# Nanobody swaps against a Chloroflexota diphosphokinase

The binder covers a patch where a helix meets a short strand and neighbouring loops, a surface that mixes acidic, basic and hydrophobic side chains. The target is 2-amino-4-hydroxy-6-hydroxymethyldihydropteridine diphosphokinase from Chloroflexota, and the binder is a 118-residue nanobody. All structures and outcomes here are computed, and none is confirmed by experiment.

Target sequence: MIYLSLGSNLNDRFGNLQRAVDELQKHIKITALSPVFATQPWGDTDQPPFLNICVAAKSELAPHDLLDRIKTIEIEMGRQPSRHWGPRLIDIDILFYDKLVLRDEELTIPHPHLAERAFVLAPLAVIIPDFRHPQTGLSVQEMLEQVDLSSVERMVEMPFPTGHLEAV

Starting design: EVQLVESGGGLVQPGGSLRLSCAASGFTFSSRYMSWVRQAPGKGLEWIGLISSSGITNYNPSLQSLVTISRDNSKNTLYLQMNSLRAEDTATYYCARFRPQHDDLDYWGQGTTVTVSS

Predicted starting complex, target first:
């Protein structure tokens, strides 16, 4: 099982999340989608709020092949590879790859910042509250309890379509 | 020490072609994403594209018909092939190392200048 974080803060943010899910579905078997959460950007910025979801999937792609696929999807959706060169229609991050612990020059799994990010933990806790971080032993719910949630809101008026998920 | 050295720039006529090279040292080239970026005189940086360690390429859509990025891991060399060059392609061209998880460029070369002029 792999777990991904998707975020968008530009244009049709909800539509961007759906497009990213549709593109991912071509290469991985999505088994769960979290509700949509809205998040104010961290720090003193004028950026619009992010919409965030988490995705659970089964994949036969090795970790670096998954990273390559994600980068291709992001770029095809109009994202340039650096924040310095334009807007970000979609961000896709690998959070967990089963219980794998990997750290090499291009990829760290579990994601190095997931335990600090309310906009990751809030949607993730809806789908896998009891999953334990393979390095710290903390569950997703326990990590969520350690972050400030004041900037994160569940968007009940923006239900993600779930009718296409395959049975586990 | 990480070093990236571009070469192959120069004067070329409109409609011409040019291949730039970037010699890499100080890191395991074959395991890293690489990128090309350019800067026209008096303008900001423009991303050209990237190439994964396995050779998968992604391009700036406005440039993809004009450029091809390739790599030779046995020579630690990154290439940029440019075709049908126009005066607006006059720029300094930079080789850079890309970190896909951080979404940034952490090391840059000095650049090589390409001038497209009749």
């Amino acid at each position: 099982m792999i777990y991904l974080s998707l975020g968008s803060n530009l244009n049709d943010r909800f539509g961007n999340l759906q497009r990213a899910v549709d593109e991912l579905q071509k290469h991985i078997k999505i088994t769960a989608l979290s509700p949509v959460f809205a998040t104010q950007p961290w720090g003193d910025t004028d950026q619009p709020p992010f919409l965030n979801i988490c995705v659970a999937a089964k994949s036969e792609l090795a970790p670096h092949d998954l990273l390559d696929r994600i980068k291709t999807i992001e770029i095809e959706m109009g994202r340039q590879p650096s924040r310095h060169w334009g807007p970000r229609l979609i961000d896709i991050d690998i959070l967990f790859y089963d219980k794998l612990v990997l750290r090499d020059e291009e990829l760290t799994i579990p994601h190095p910042h997931l335990a600090e990010r309310a906009f990751v933990l809030a949607p993730l806790a809806v789908i896998i509250p009891d999953f334990r971080h393979p390095q710290t032993g903390l569950s997703v719910q326990e990590m969520l309890e350690q972050v400030d949630l004041s900037s994160v809101e569940r968007m009940v008026e923006m239900p993600f379509p779930t009718g296409h998920l395959e049975a586990v | 020490e990480v070093q990236l050295v571009e070469s192959g720039g120069g004067l070329v006529q409109p409609g011409g072609s040019l291949r730039l090279s970037c010699a890499a040292s100080g890191f395991t080239f074959s395991s890293r994403y690489m990128s090309w970026v350019r800067q026209a005189p008096g303008k900001g940086l423009e991303w050209i594209g990237l190439i994964s360690s396995s050779g998968i390429t992604n391009y700036n859509p406005s440039l993809q018909s004009l450029v091809t990025i390739s790599r030779d891991n046995s020579k630690n060399t990154l290439y940029l092939q440019m075709n049908s060059l126009r005066a607006e392609d006059t720029a300094t061209y930079y080789c850079a190392r890309f970190r896909p998880q951080h979404d940034d460029l952490d090391y840059w070369g000095q650049g090589t200048t390409v001038t497209v002029s009749s």

Numbering runs sequentially along each chain, without an antibody scheme. Each candidate makes one swap in the best design so far, initially the starting nanobody.

## 1. P100->Q

In CDR3, P100->Q is predicted to be severely damaging. Proline lies against target L67, K71 and E106, and its backbone hydrogen bonds to K71. The glutamine candidate cannot be placed reliably; a polar amide may suit this partly hydrophobic spot poorly.

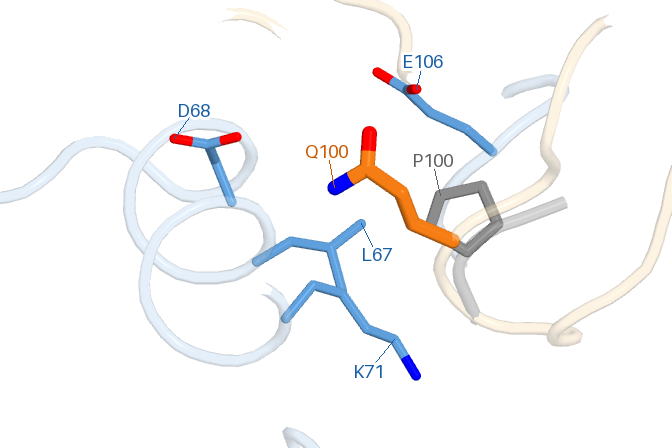
P100->Q, with the old side chain gray, the new one orange, and target L67, D68, K71 and E106 blue. Only one of the repeated predictions is pictured each time, with dashes for its possible hydrogen bonds; the description keeps to bonds found in a majority of the models.

## 2. F98->L

Predicted affinity falls with F98->L in CDR3. Phenylalanine rests on target P81, whereas leucine keeps no consistent contact. Aromatic faces pair well with proline rings, and the smaller, branched side chain probably cannot reproduce that fit.

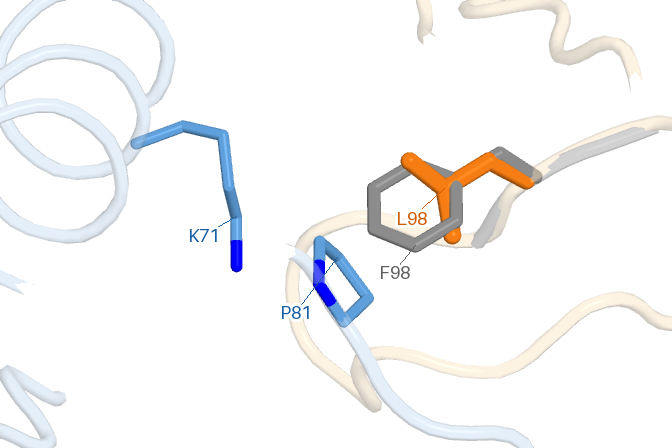
F98->L beside target K71 and P81.

## 3. F98->V

The F98->V candidate is predicted to bind far worse, and its position on the target is uncertain. Valine is shorter still than leucine and likely falls short of target P81, which the ring reaches.

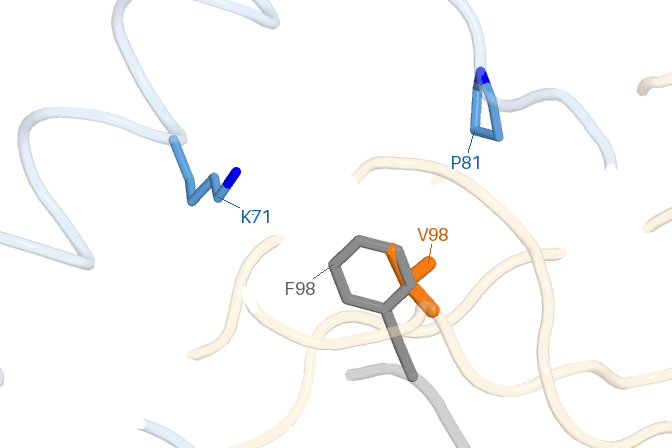
F98->V near target K71 and P81.

## 4. R32->L

R32->L in CDR1 is predicted to diminish binding. Leucine keeps arginine's contact with target E105 and E106 but cannot make its salt bridge to E106. Positive charge seems useful beside this acidic loop.

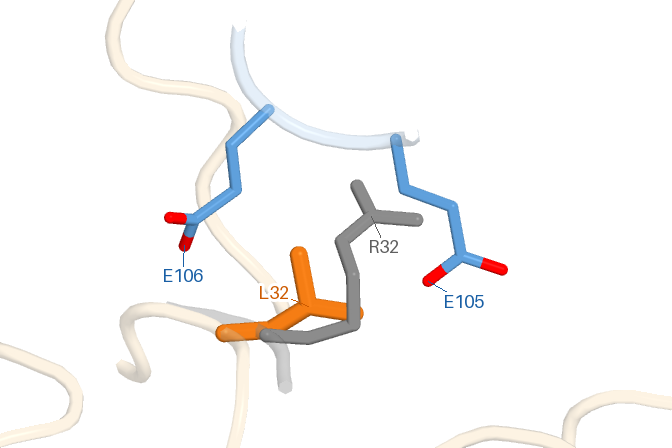
R32->L with target E105 and E106.

## 5. D103->Q

With D103->Q in CDR3, predicted affinity falls steeply. Aspartate forms salt bridges with target K71, R79 and R88, while glutamine yields no dependable binding mode. It plausibly gives up that attraction without supplying anything in return.

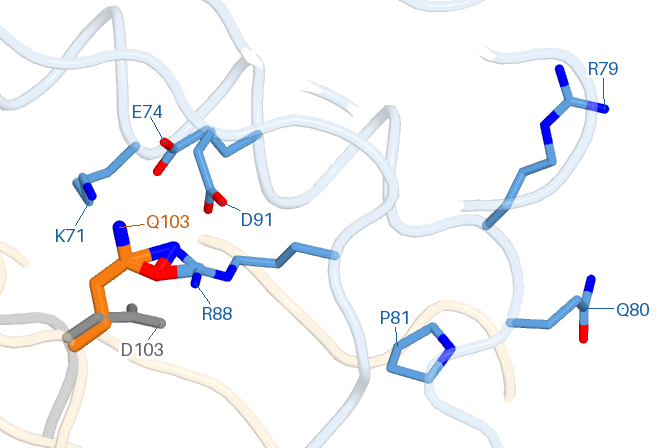
D103->Q among target residues including K71, R79 and R88.

## 6. P100->M

P100->M is predicted to be tolerated, with no clear gain, so proline stays. Methionine preserves proline's contacts and backbone hydrogen bond, and also reaches target D68. The binder shifts: among other changes, its R97 gains a salt bridge to target E105, while its Y33 loses a backbone hydrogen bond to target E106. Nonpolar character may matter more here than the proline ring.

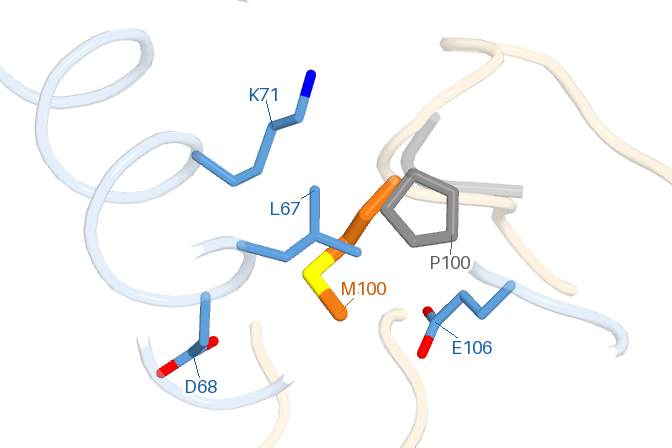
P100->M beside target L67, D68, K71 and E106.

## 7. F98->Q

The swap F98->Q is predicted to diminish binding greatly. No trustworthy arrangement of the complex emerges, but a flexible amide is presumably a poor substitute for an aromatic face against target P81.

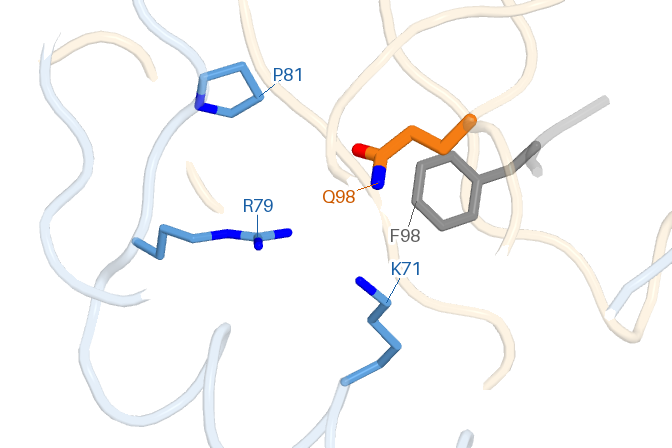
F98->Q with target K71, R79 and P81.

## 8. D103->W

Predicted affinity rises with D103->W, and this candidate becomes the best design so far. In place of aspartate's salt bridges, tryptophan spreads across target K71, E74 and I75 in the helix and R79, Q80 and P81 in the loop, hydrogen bonding to E74. This broad contact appears to outweigh the lost charge pairs, including that between binder R32 and target E106.

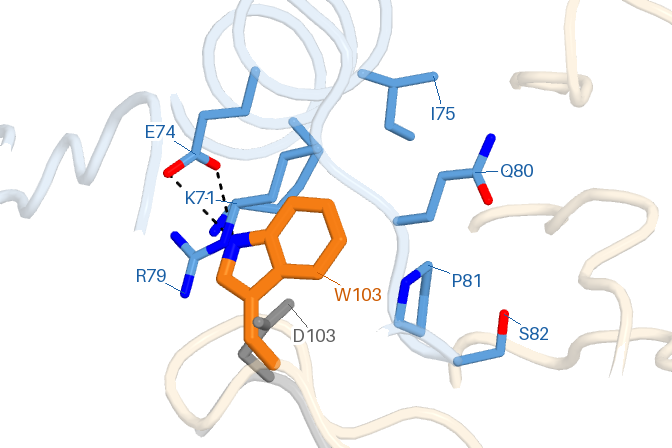
D103->W amid target K71, E74, I75 and R79 through S82.

## 9. P100->Q

Now combined with W103, P100->Q is predicted to be highly damaging again. Proline's seat against target L67, K71 and E106 gives way to an ill-defined complex, suggesting that the tryptophan cannot make up for a mismatch here.

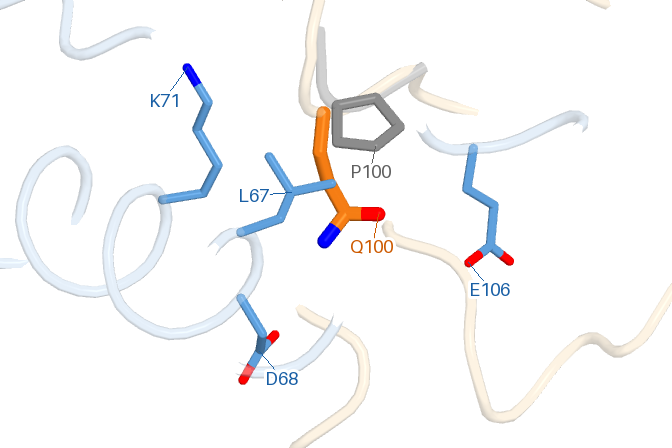
P100->Q near target L67, D68, K71 and E106.

## 10. W103->V

Predicted affinity falls sharply after W103->V. Of the whole surface tryptophan covers, valine touches only target R79, and the hydrogen bond to E74 disappears. Hydrophobicity without reach seems insufficient.

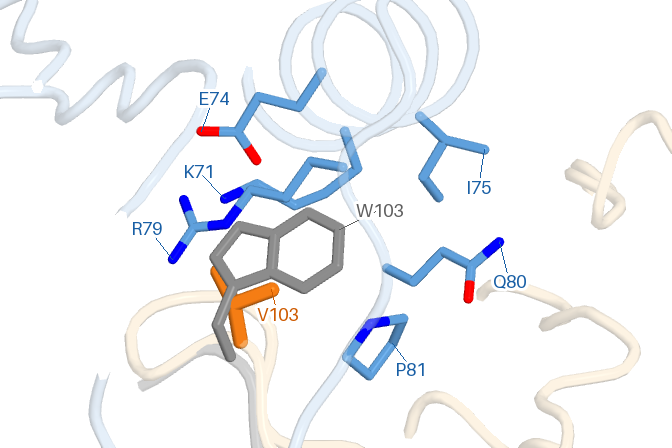
W103->V beside target K71, E74, I75 and R79 through P81.

## 11. P100->D

The candidate carrying P100->D is predicted to bind much worse. Its placement is too uncertain for contacts to be read. In proline's position, aspartate would put a negative charge near target L67 and E106, probably an unfavorable match for both.

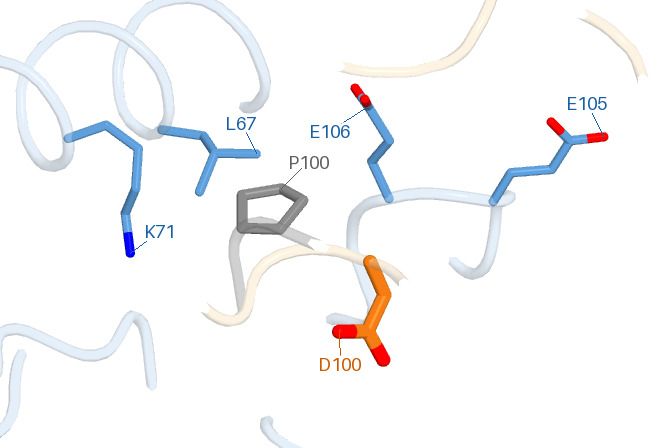
P100->D laid onto the earlier design's pose, with target L67, K71, E105 and E106.

## 12. W103->E

W103->E is predicted to diminish binding severely. Glutamate forms a salt bridge with target K71 but loses tryptophan's broad contact and approaches the acidic E74 and D91. The binder moves, its R32 gaining salt bridges to target E105 and E106 as its Y33 lets go of E106. Lost packing and charge repulsion likely dominate.

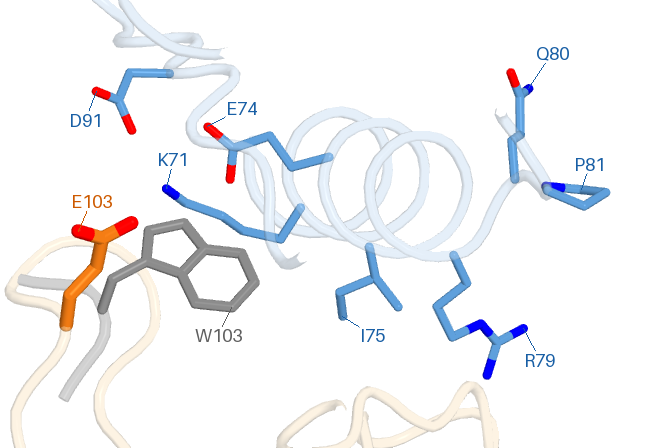
W103->E among target residues including K71, E74 and D91.

## 13. S52->N

In CDR2, S52->N brings a large fall in predicted affinity. Serine only grazes target D68, and asparagine hydrogen bonds to it. However, binder S54 loses its own bond to D68, and binder W103 loses its bond to target E74. Those losses may contribute, but since binder R32 also gains salt bridges, the contacts do not explain so large a drop.

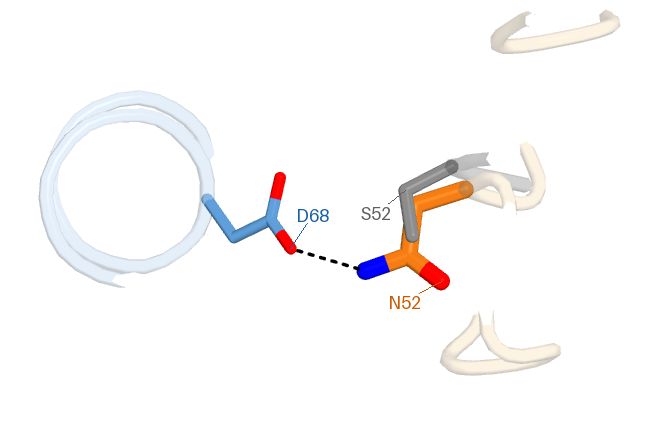
S52->N next to target D68.

## 14. I56->D

The CDR2 swap I56->D is predicted to be damaging. Isoleucine lightly brushes target D68 and T72, whereas aspartate sets its negative charge beside D68. Repulsion probably outweighs a new salt bridge from binder R32 to target E105.

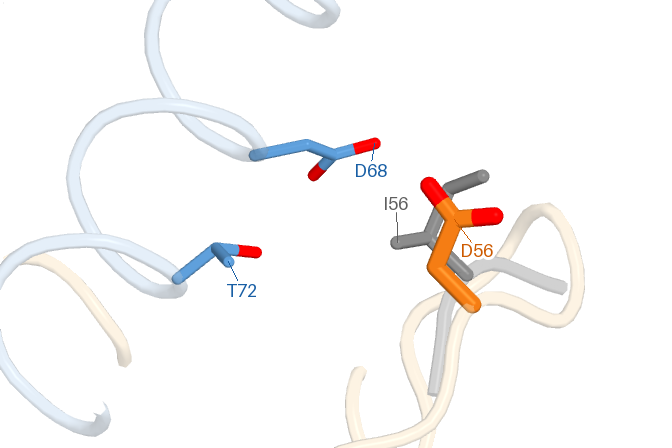
I56->D with target D68 and T72.

## 15. S31->K

Predicted affinity holds about level with S31->K in CDR1, and the swap is not kept. Serine is at the fringe of target E105 and E106. Lysine leans on E105 without forming a salt bridge, which may be why its charge adds little.

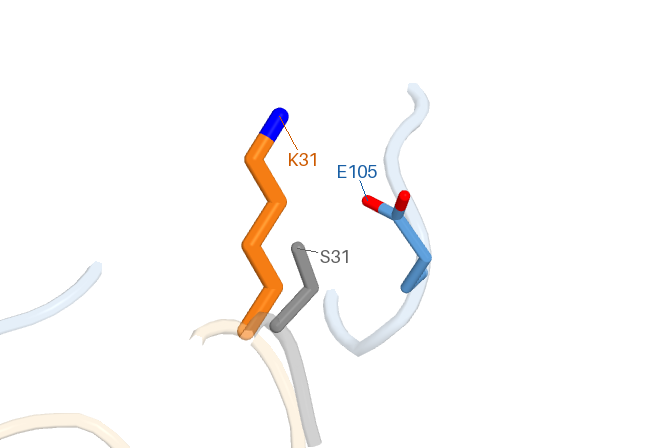
S31->K beside target E105.

## 16. L50->N

L50->N in CDR2 is predicted to boost binding and joins W103 in the best design so far. Leucine sits against target I75, which asparagine scarcely reaches. Elsewhere, binder R32 recovers its salt bridge to target E106, and binder Y33 settles against target D68, although binder S54 loses its hydrogen bond there. The benefit may therefore be indirect.

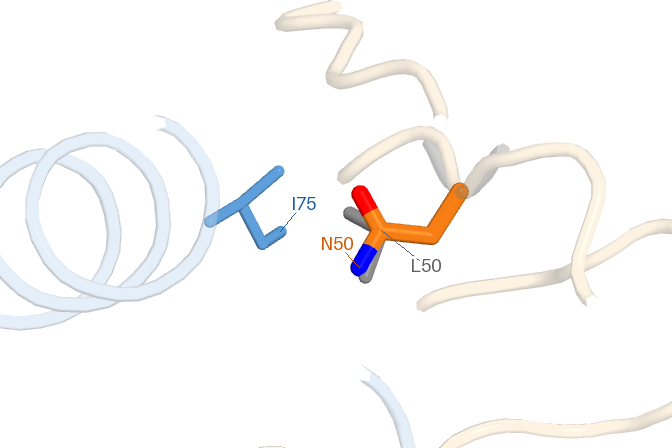
L50->N next to target I75.

## 17. W103->E

With N50 present, the W103->E candidate is still predicted to bind far worse. Glutamate now forms salt bridges with target K71, R79 and R88, yet remains close to the like charges of E74 and D91. Even this fuller pairing apparently cannot replace the indole's spread over helix and loop.

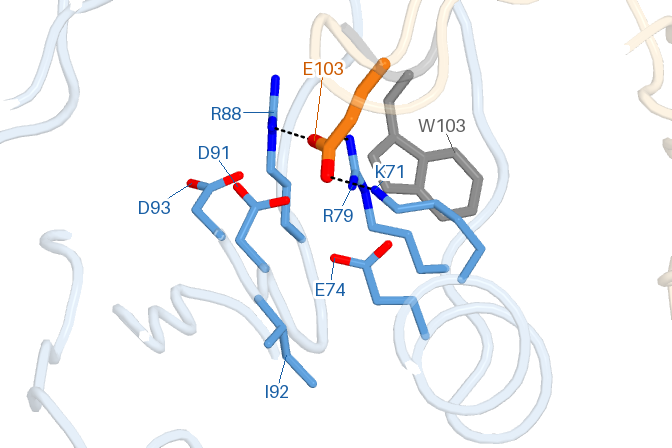
W103->E with target residues including K71, E74, R79, R88 and D91.

## 18. W103->D

Restoring the starting residue through W103->D is predicted to diminish binding, so tryptophan stays. Aspartate pairs with target R79 and R88 but sits near E74 and D91 and gives up most of the packing. Binder F98 and Q101 gain contact with target K71 and T108, respectively, perhaps softening the loss relative to glutamate.

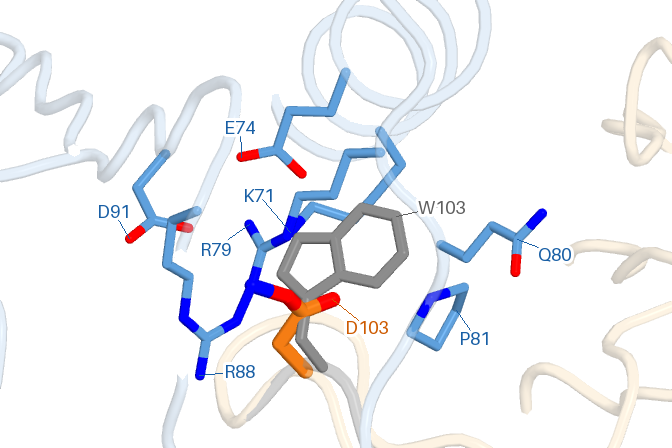
W103->D among target residues including E74, R79, R88 and D91.

## The resulting design

The best design overall is candidate 16, which carries D103->W and L50->N. It is predicted to bind better than the start, and its interface is modelled with confidence.

Final sequence: EVQLVESGGGLVQPGGSLRLSCAASGFTFSSRYMSWVRQAPGKGLEWIGNISSSGITNYNPSLQSLVTISRDNSKNTLYLQMNSLRAEDTATYYCARFRPQHWDLDYWGQGTTVTVSS

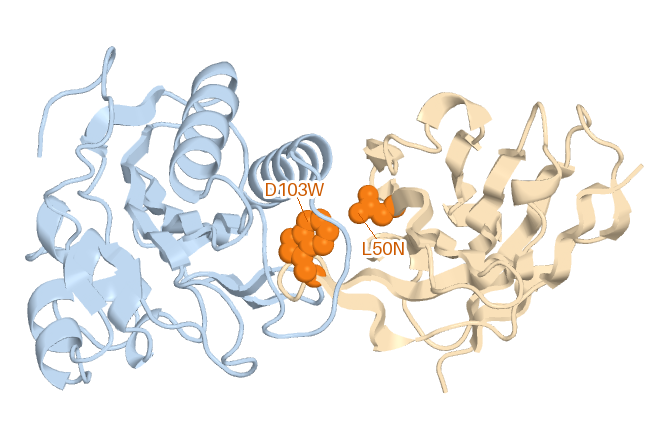
The whole final complex, with the target pale blue, the binder pale orange, and the changed side chains N50 and W103 as orange spheres.

## What the predictions favor against this target

The predictions favor a CDR3 built on close packing. Binder position 103 does best with tryptophan, which spans the target's helix and loop and hydrogen bonds to E74. Position 98 prefers an aromatic ring against target P81, and position 100 a nonpolar residue, proline or methionine, beside target L67 and K71.

Outside CDR3, arginine at binder position 32 suits the target's acidic E105 and E106, asparagine is preferred to leucine at 50, and 31 accepts serine or lysine. Binder Y33, W47, N58 and Q101 also form the modelled interface, though no swap tests them.

The predictions argue against smaller side chains at 98 or 103, glutamine or aspartate at 100, and asparagine at 52 or aspartate at 56 near target D68. They also discourage trading tryptophan's coverage for salt bridges, as the target's basic residues there have acidic neighbours.